Scientist: The target is a haloacid dehalogenase-like hydrolase from Ruminococcus.

Target sequence: MKVFDFDNTIYRGESGLHFAFYMIKHNKKIIRYIPKILVTAVKYELCWVSKEKLESIINSIFAGVLDGTESPEELAAPFWEKRTDRLHQNILSLIEPEDVIISASPVFLLDCIREYLKTDHIIGTEMDVGAKKITWFNFGDNKVKRYTEQYGDRKIDAFYTDSYNDKAMMEIAEEVYIVKKGVPMKLTKRSK

Starting minibinder: QLEDRLEKVYGNLESWIEEIEKVIEEDGEDFAEDEREILIKLYVDLKMARDAVKYMLEKLRENQ

Folding the sequences together gives this model.
Amino acid sequence: MKVFDFDNTIYRGESGLHFAFYMIKHNKKIIRYIPKILVTAVKYELCWVSKEKLESIINSIFAGVLDGTESPEELAAPFWEKRTDRLHQNILSLIEPEDVIISASPVFLLDCIREYLKTDHIIGTEMDVGAKKITWFNFGDNKVKRYTEQYGDRKIDAFYTDSYNDKAMMEIAEEVYIVKKGVPMKLTKRSK
Amino acid sequence: QLEDRLEKVYGNLESWIEEIEKVIEEDGEDFAEDEREILIKLYVDLKMARDAVKYMLEKLRENQ
Repeated sequence: MKVFDFDNTIYRGESGLHFAFYMIKHNKKIIRYIPKILVTAVKYELCWVSKEKLESIINSIFAGVLDGTESPEELAAPFWEKRTDRLHQNILSLIEPEDVIISASPVFLLDCIREYLKTDHIIGTEMDVGAKKITWFNFGDNKVKRYTEQYGDRKIDAFYTDSYNDKAMMEIAEEVYIVKKGVPMKLTKRSK
Repeated sequence: QLEDRLEKVYGNLESWIEEIEKVIEEDGEDFAEDEREILIKLYVDLKMARDAVKYMLEKLRENQ
């Protein structure tokens, strides 16, 4: 069984953040969140801020997106109309029905493109849209936690990701592939 | 690795520029003046940041 990260692995970019950009016309308050999340995301990638700091910022943005947006799940379909070309076909071709897609993006966003994803097994950020609340933010160590809750100690033969920062997921996988611009490269694991 | 991290930052900046362009070009008339100013400043800053990262990547590769 294989596990695939979504953003910058299957999808060219960060789909949750792209969705927030898309939603600006439906909730203009989002404009004021964007600079801070982008600066924080760059700082995180450069190792200038912690994963926990980035998680806090992203969580507050998702909360702000839900607040002031009537039916955000209804915006997922039109969002995808111009963005399915961002899906890396060579990565999608590796996905088998038993494989798992794991993402920090909202499940309702990924649900709109299930026909492209080759598997029904999706772990993502869970939201109560009626309550305007994130109920599970699937980022960082939460990816491993939710995976383990659903699959137990089921062996991960390969994990596909774009980030050296997903260490918890990388540690439980036998093989790790780093994806750059849709091209997977096997990561040589270090000695202990 | 700094080079690998800068490549990822560069790619993210490019995708953010593409998305902000869609916001400005497709719906720009629907924004108040202060909202438009934020969007345009962000767009310019993103392009400047992308160009700076590209320059840093070129310098790293020249020194190999």

The structures and binding effects discussed here are predictions from computer models of the interface, not measurements.

What happens with V9K, W16Y and E19Q together, all in the binder's first helix?

Colleague: A large predicted loss. Originally, binder V9 rests against target V42, E45 and L46, binder W16 covers a hydrophobic patch including target L17, F21 and L38, and binder E19 forms salt bridges with target R83 and R86. The variant has no reliable placement on the target, and the blame can't be assigned to one change.

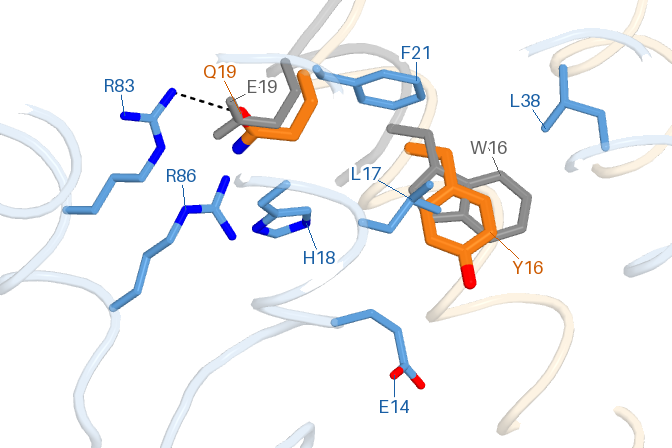
W16Y and E19Q near target E14, F21, R83 and R86, with old side chains gray, new ones orange and target residues blue. In every panel, a dashed line is a polar contact in that particular model; the text goes by what most predictions agree on, which may be fewer bonds.

Scientist: What about V9L alone?

Colleague: Predicted affinity is essentially unchanged. Leucine keeps valine's contacts with target V42 and L46 but no longer touches E45. The site apparently accepts a larger hydrophobic side chain without rewarding it.

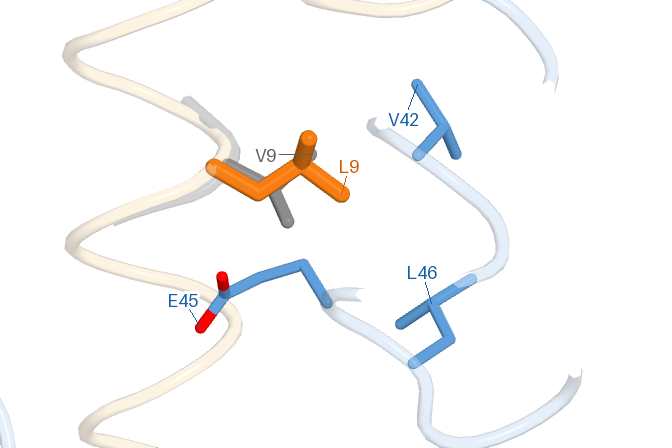
V9L beside target V42, E45 and L46.

Scientist: And R5K, K8D and W16N, along the same helix?

Colleague: That variant scores about level with the starting design. Binder positions 5 and 8 lose their salt bridges to target E45, and D8 trades target D162 for K180. Binder N16 gives up most of tryptophan's packing, but still touches target F21 and hydrogen-bonds to H18. These contacts don't explain why so much can go at so little cost.

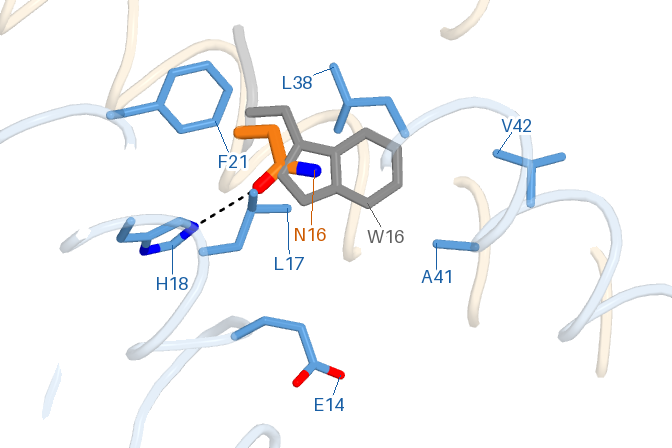
W16N among target L17, H18, F21 and L38.

Scientist: How does I38T, in the binder's second helix, fare?

Colleague: The predicted effect is neutral. Isoleucine lies against target I31 and R32, while the smaller, more polar threonine keeps only I31. That suggests the contact with R32 contributes little from this position.

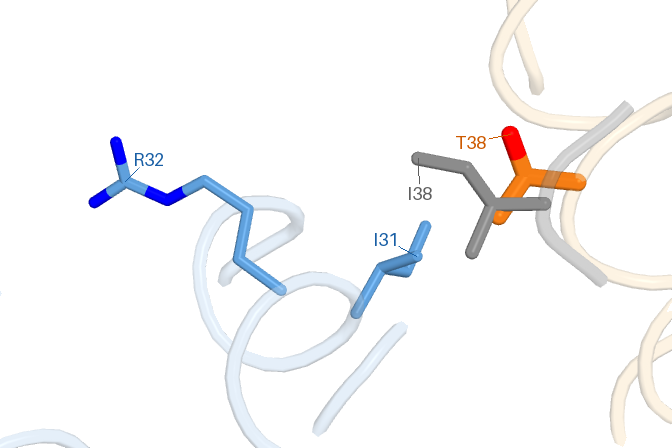
I38T next to target I31 and R32.

Scientist: What does combining K8R, K22E and I38L do?

Colleague: Predicted affinity decreases. Binder K22 sits near the like charges of target R83 and R86, and glutamate makes a salt bridge to R83 instead, which looks favorable. However, binder R8 lacks lysine's bridge to target D162, and binder R5 loses its bridge to target E45. The new leucine keeps target I31 but not R32. Weaker pairing with the acidic residues may be the cost, though no change is isolated.

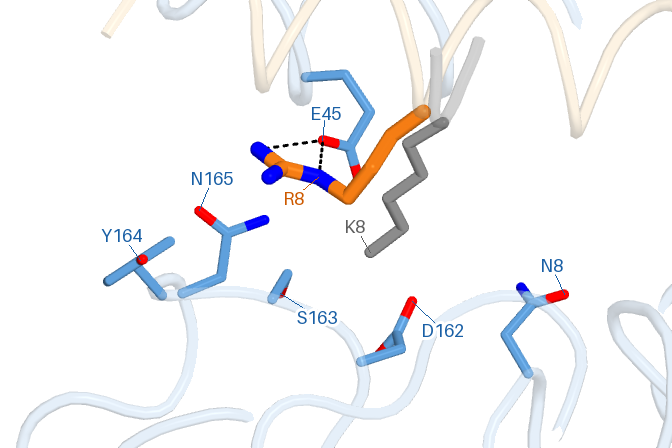
K8R near target E45, D162 and S163.

Scientist: What if the only change is W16K?

Colleague: It scores far below the starting design, still the best design so far. Tryptophan hydrogen-bonds to target E14 and packs against L17, F21, L38, A41 and V42, whereas the lysine variant finds no dependable binding position. Since the variant with neutral asparagine holds its own, the likely problem is a charge in this hydrophobic patch, more than the missing ring.

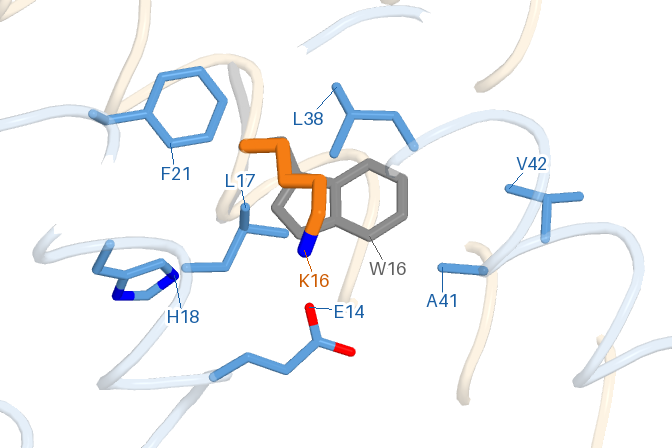
W16K laid onto the earlier design's pose, near target E14, L17, F21 and L38.

Scientist: And W16Y by itself?

Colleague: A predicted gain, making this the best design so far. Tyrosine keeps target L17, F21 and L38 and adds H18, while giving up E14, A41 and V42. The smaller aromatic ring may fit the patch more comfortably. This also suggests that the first variant's loss comes from V9K, E19Q or the combination. W16Y is carried forward.

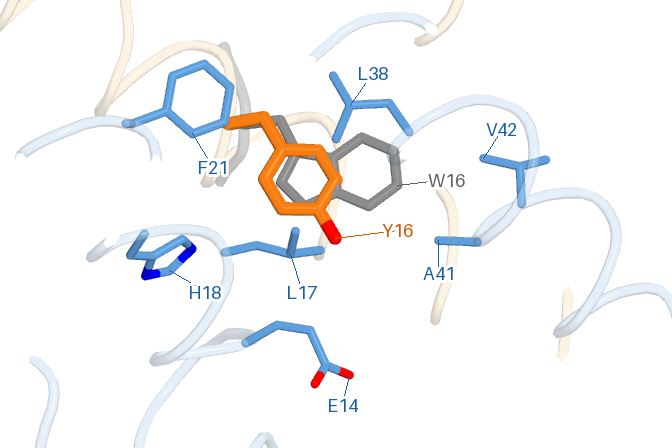
W16Y among target L17, H18, F21 and L38.

Scientist: On that background, what do N12Y, F31E and E35Y do?

Colleague: The predicted effect is strongly negative. In the binder's loop, F31 nestles against target I24, K28 and I31, but glutamate only grazes K25. In the second helix, binder Y35 leaves target I31 and lies against I24, K25 and K28. In the first, binder Y12 exchanges a hydrogen bond to target N8 for one to E45. Losing cover over target I31 could matter, but the changes aren't separated here.

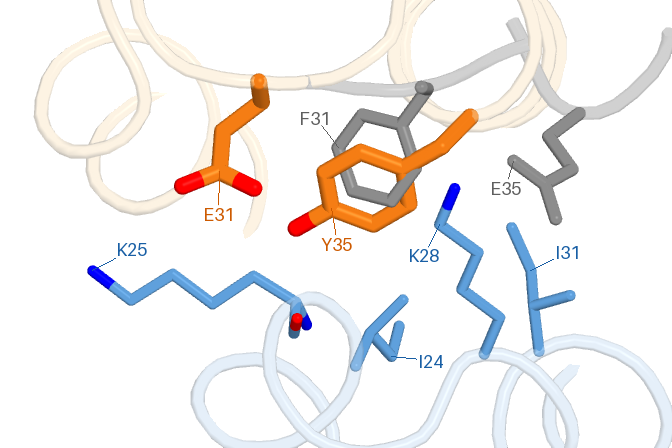
E35Y and F31E near target I24, K25, K28 and I31.

Scientist: What comes of E19R?

Colleague: Predicted affinity decreases sharply. Binder E19 lies against target H18 and F21 and pairs with R83 and R86, while the arginine variant yields no trustworthy arrangement. Reversing the charge probably replaces attraction to those arginines with repulsion.

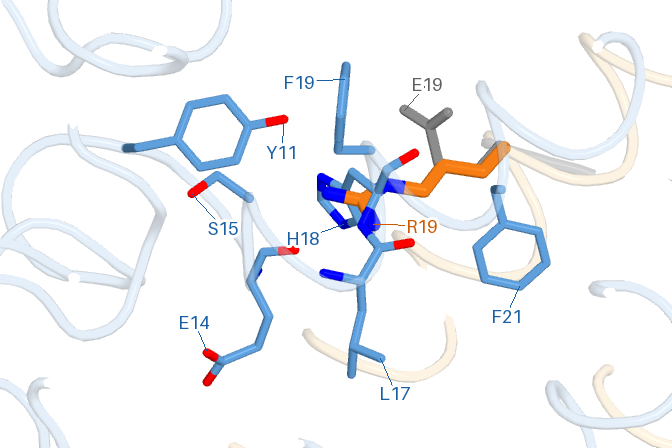
E19R laid onto the earlier design's pose, near target E14, L17, H18 and F21.

Scientist: How about L2M, near the binder's N-terminus?

Colleague: There is no appreciable predicted gain or loss. Leucine has no lasting contact with the target, and methionine only brushes target L46. The position seems too peripheral for this swap to matter.

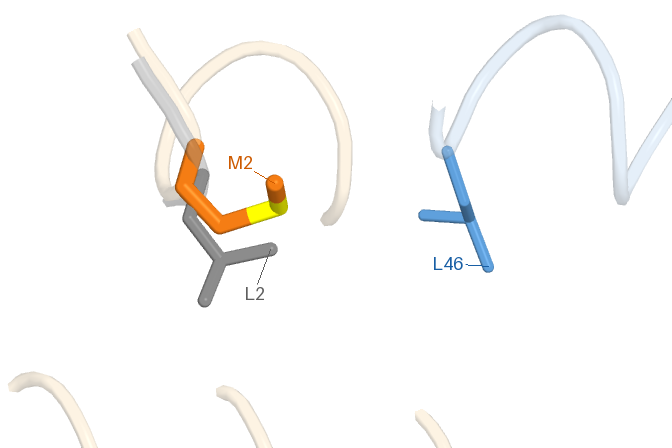
L2M near target L46.

Scientist: What does E19N do?

Colleague: It brings a large predicted loss. Asparagine still touches target F21, but the contact with H18 and the salt bridges to R83 and R86 disappear. So even a neutral replacement is costly. A negative charge with enough reach appears important, which also fits E19R and the variant containing E19Q.

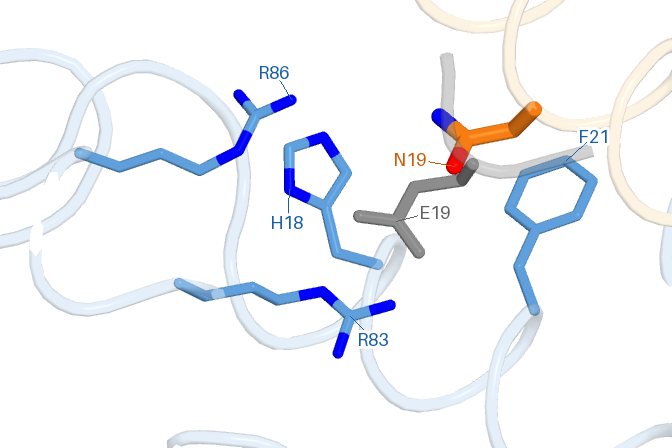
E19N with target H18, F21, R83 and R86.

Scientist: And E35Y without the accompanying changes?

Colleague: This scores far below the best design so far. Binder E35 packs against target K28 and I31, and tyrosine keeps only K28. Further away, binder Y16 loses target H18 and binder R5 loses its bridge to target E45. The bulky ring may shift the whole binder, and an acid may better suit this positively charged stretch. E35Y alone could account for the loss in the earlier combination, so F31E and N12Y remain unjudged.

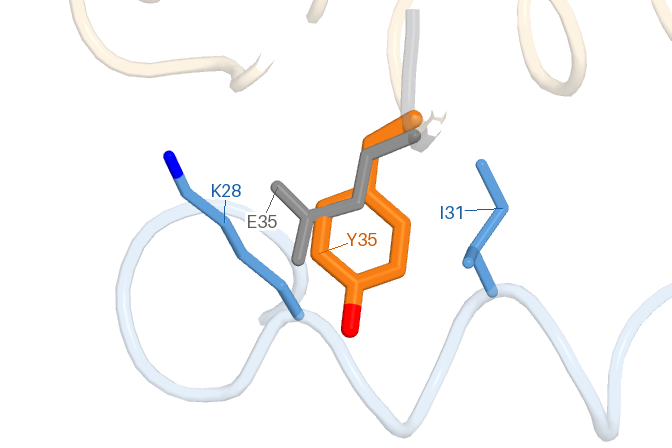
E35Y beside target K28 and I31.

Scientist: What happens with S15T, I20A and F31M?

Colleague: Predicted affinity increases, and this becomes the best design so far. Binder T15 keeps serine's hydrogen bond to target H18 and adds packing against R12 and H18, plausibly through its extra methyl group. Binder A20 only skims target F21, where isoleucine makes fuller contact. In the loop, binder M31 keeps target K28 and I31 but releases I24. Binder E26 also gains a salt bridge to target K25. Smaller or more flexible side chains may let the binder settle better, but no single change can take the credit. All three are carried forward.

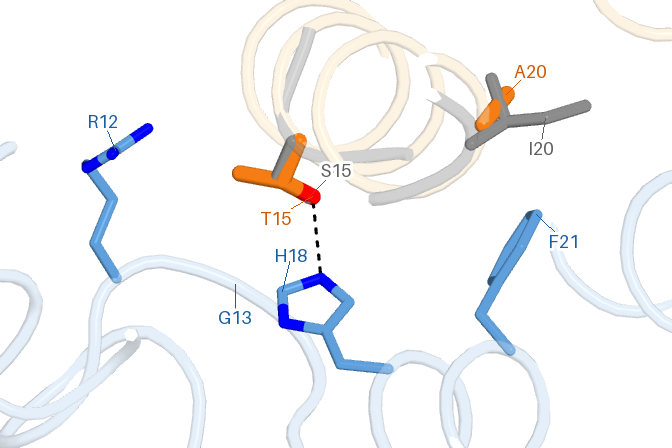
S15T and I20A near target R12, H18 and F21.

Scientist: From there, what about T15D, D27S and E62Q?

Colleague: Predicted affinity stays about the same. Binder D15 gives up threonine's hydrogen bond to target H18 and forms salt bridges with R12 and R86. Meanwhile, binder E18 loses target R12 and binder E19 loses target R86, so the acids may simply be competing for partners. Binder S27 still touches target K25 but lacks aspartate's salt bridge, and position 62 stays off the interface.

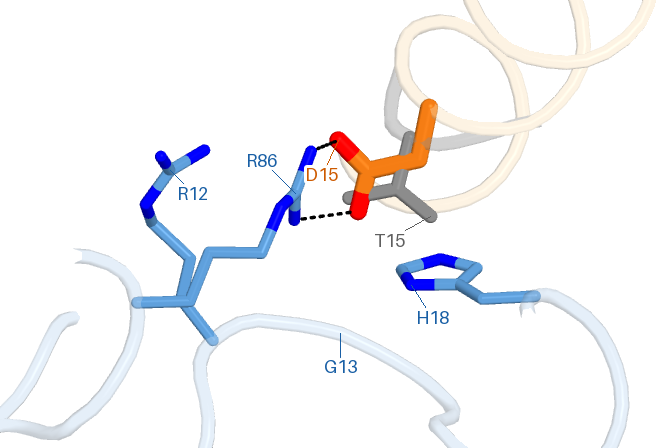
T15D near target R12, H18 and R86.

Scientist: And L6T, E26D and L39M?

Colleague: The predicted effect is negative. Binder E26 bridges to target K25 and K82, while the shorter aspartate holds neither, and neighboring binder D27 loses target K25 too. L6T removes a glancing contact with target L46, and L39M preserves packing against target I31. Lost reach at position 26 is a plausible cause, though it isn't tested alone.

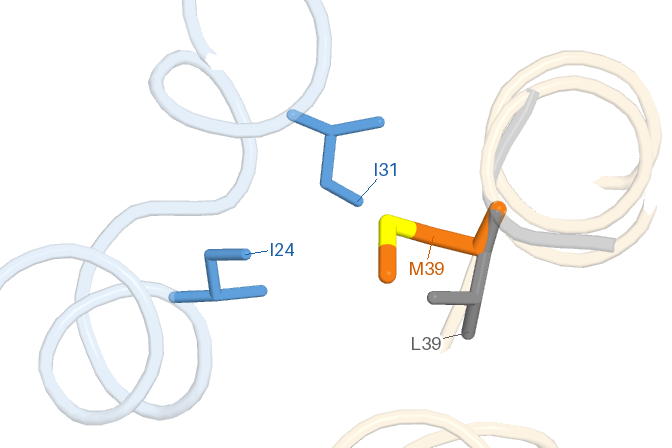
L39M near target I24 and I31.

Scientist: Which design comes out best overall?

Colleague: The one with S15T, W16Y, I20A and F31M. It scores far above the starting design, and its interface is predicted with confidence.

Final sequence: QLEDRLEKVYGNLETYIEEAEKVIEEDGEDMAEDEREILIKLYVDLKMARDAVKYMLEKLRENQ

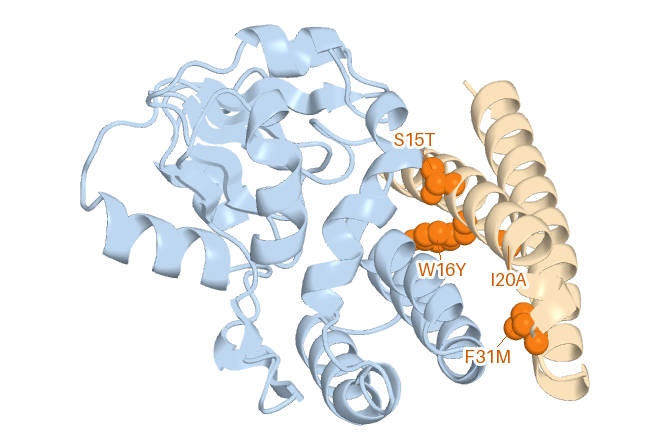
The final complex, with the target pale blue, the binder pale orange and side chains that differ from the start as orange spheres.

Scientist: So what does this target want from a binder?

Colleague: The predictions favor hydrophobic packing flanked by matched charges. The clearest preferences are tyrosine at binder position 16, against target L17, H18, F21 and L38, and glutamate at 19, facing target R83 and R86. Glutamate is also favored over tyrosine at binder position 35, beside target K28, I31 and R32.

With less certainty, they favor threonine at binder position 15, alanine at 20 and methionine at 31 as a set, plus glutamate at 26 to reach target K25 and K82. Valine or leucine suits binder position 9, against target V42 and L46. Binder R5 and K8 pair with target E45, though one variant does without those bridges, and binder position 38 tolerates threonine.

The predictions argue against lysine at binder position 16, arginine or asparagine at 19, and tyrosine at 35. Extra salt bridges alone don't ensure a predicted gain, especially where the binder's existing acids already engage the same target arginines.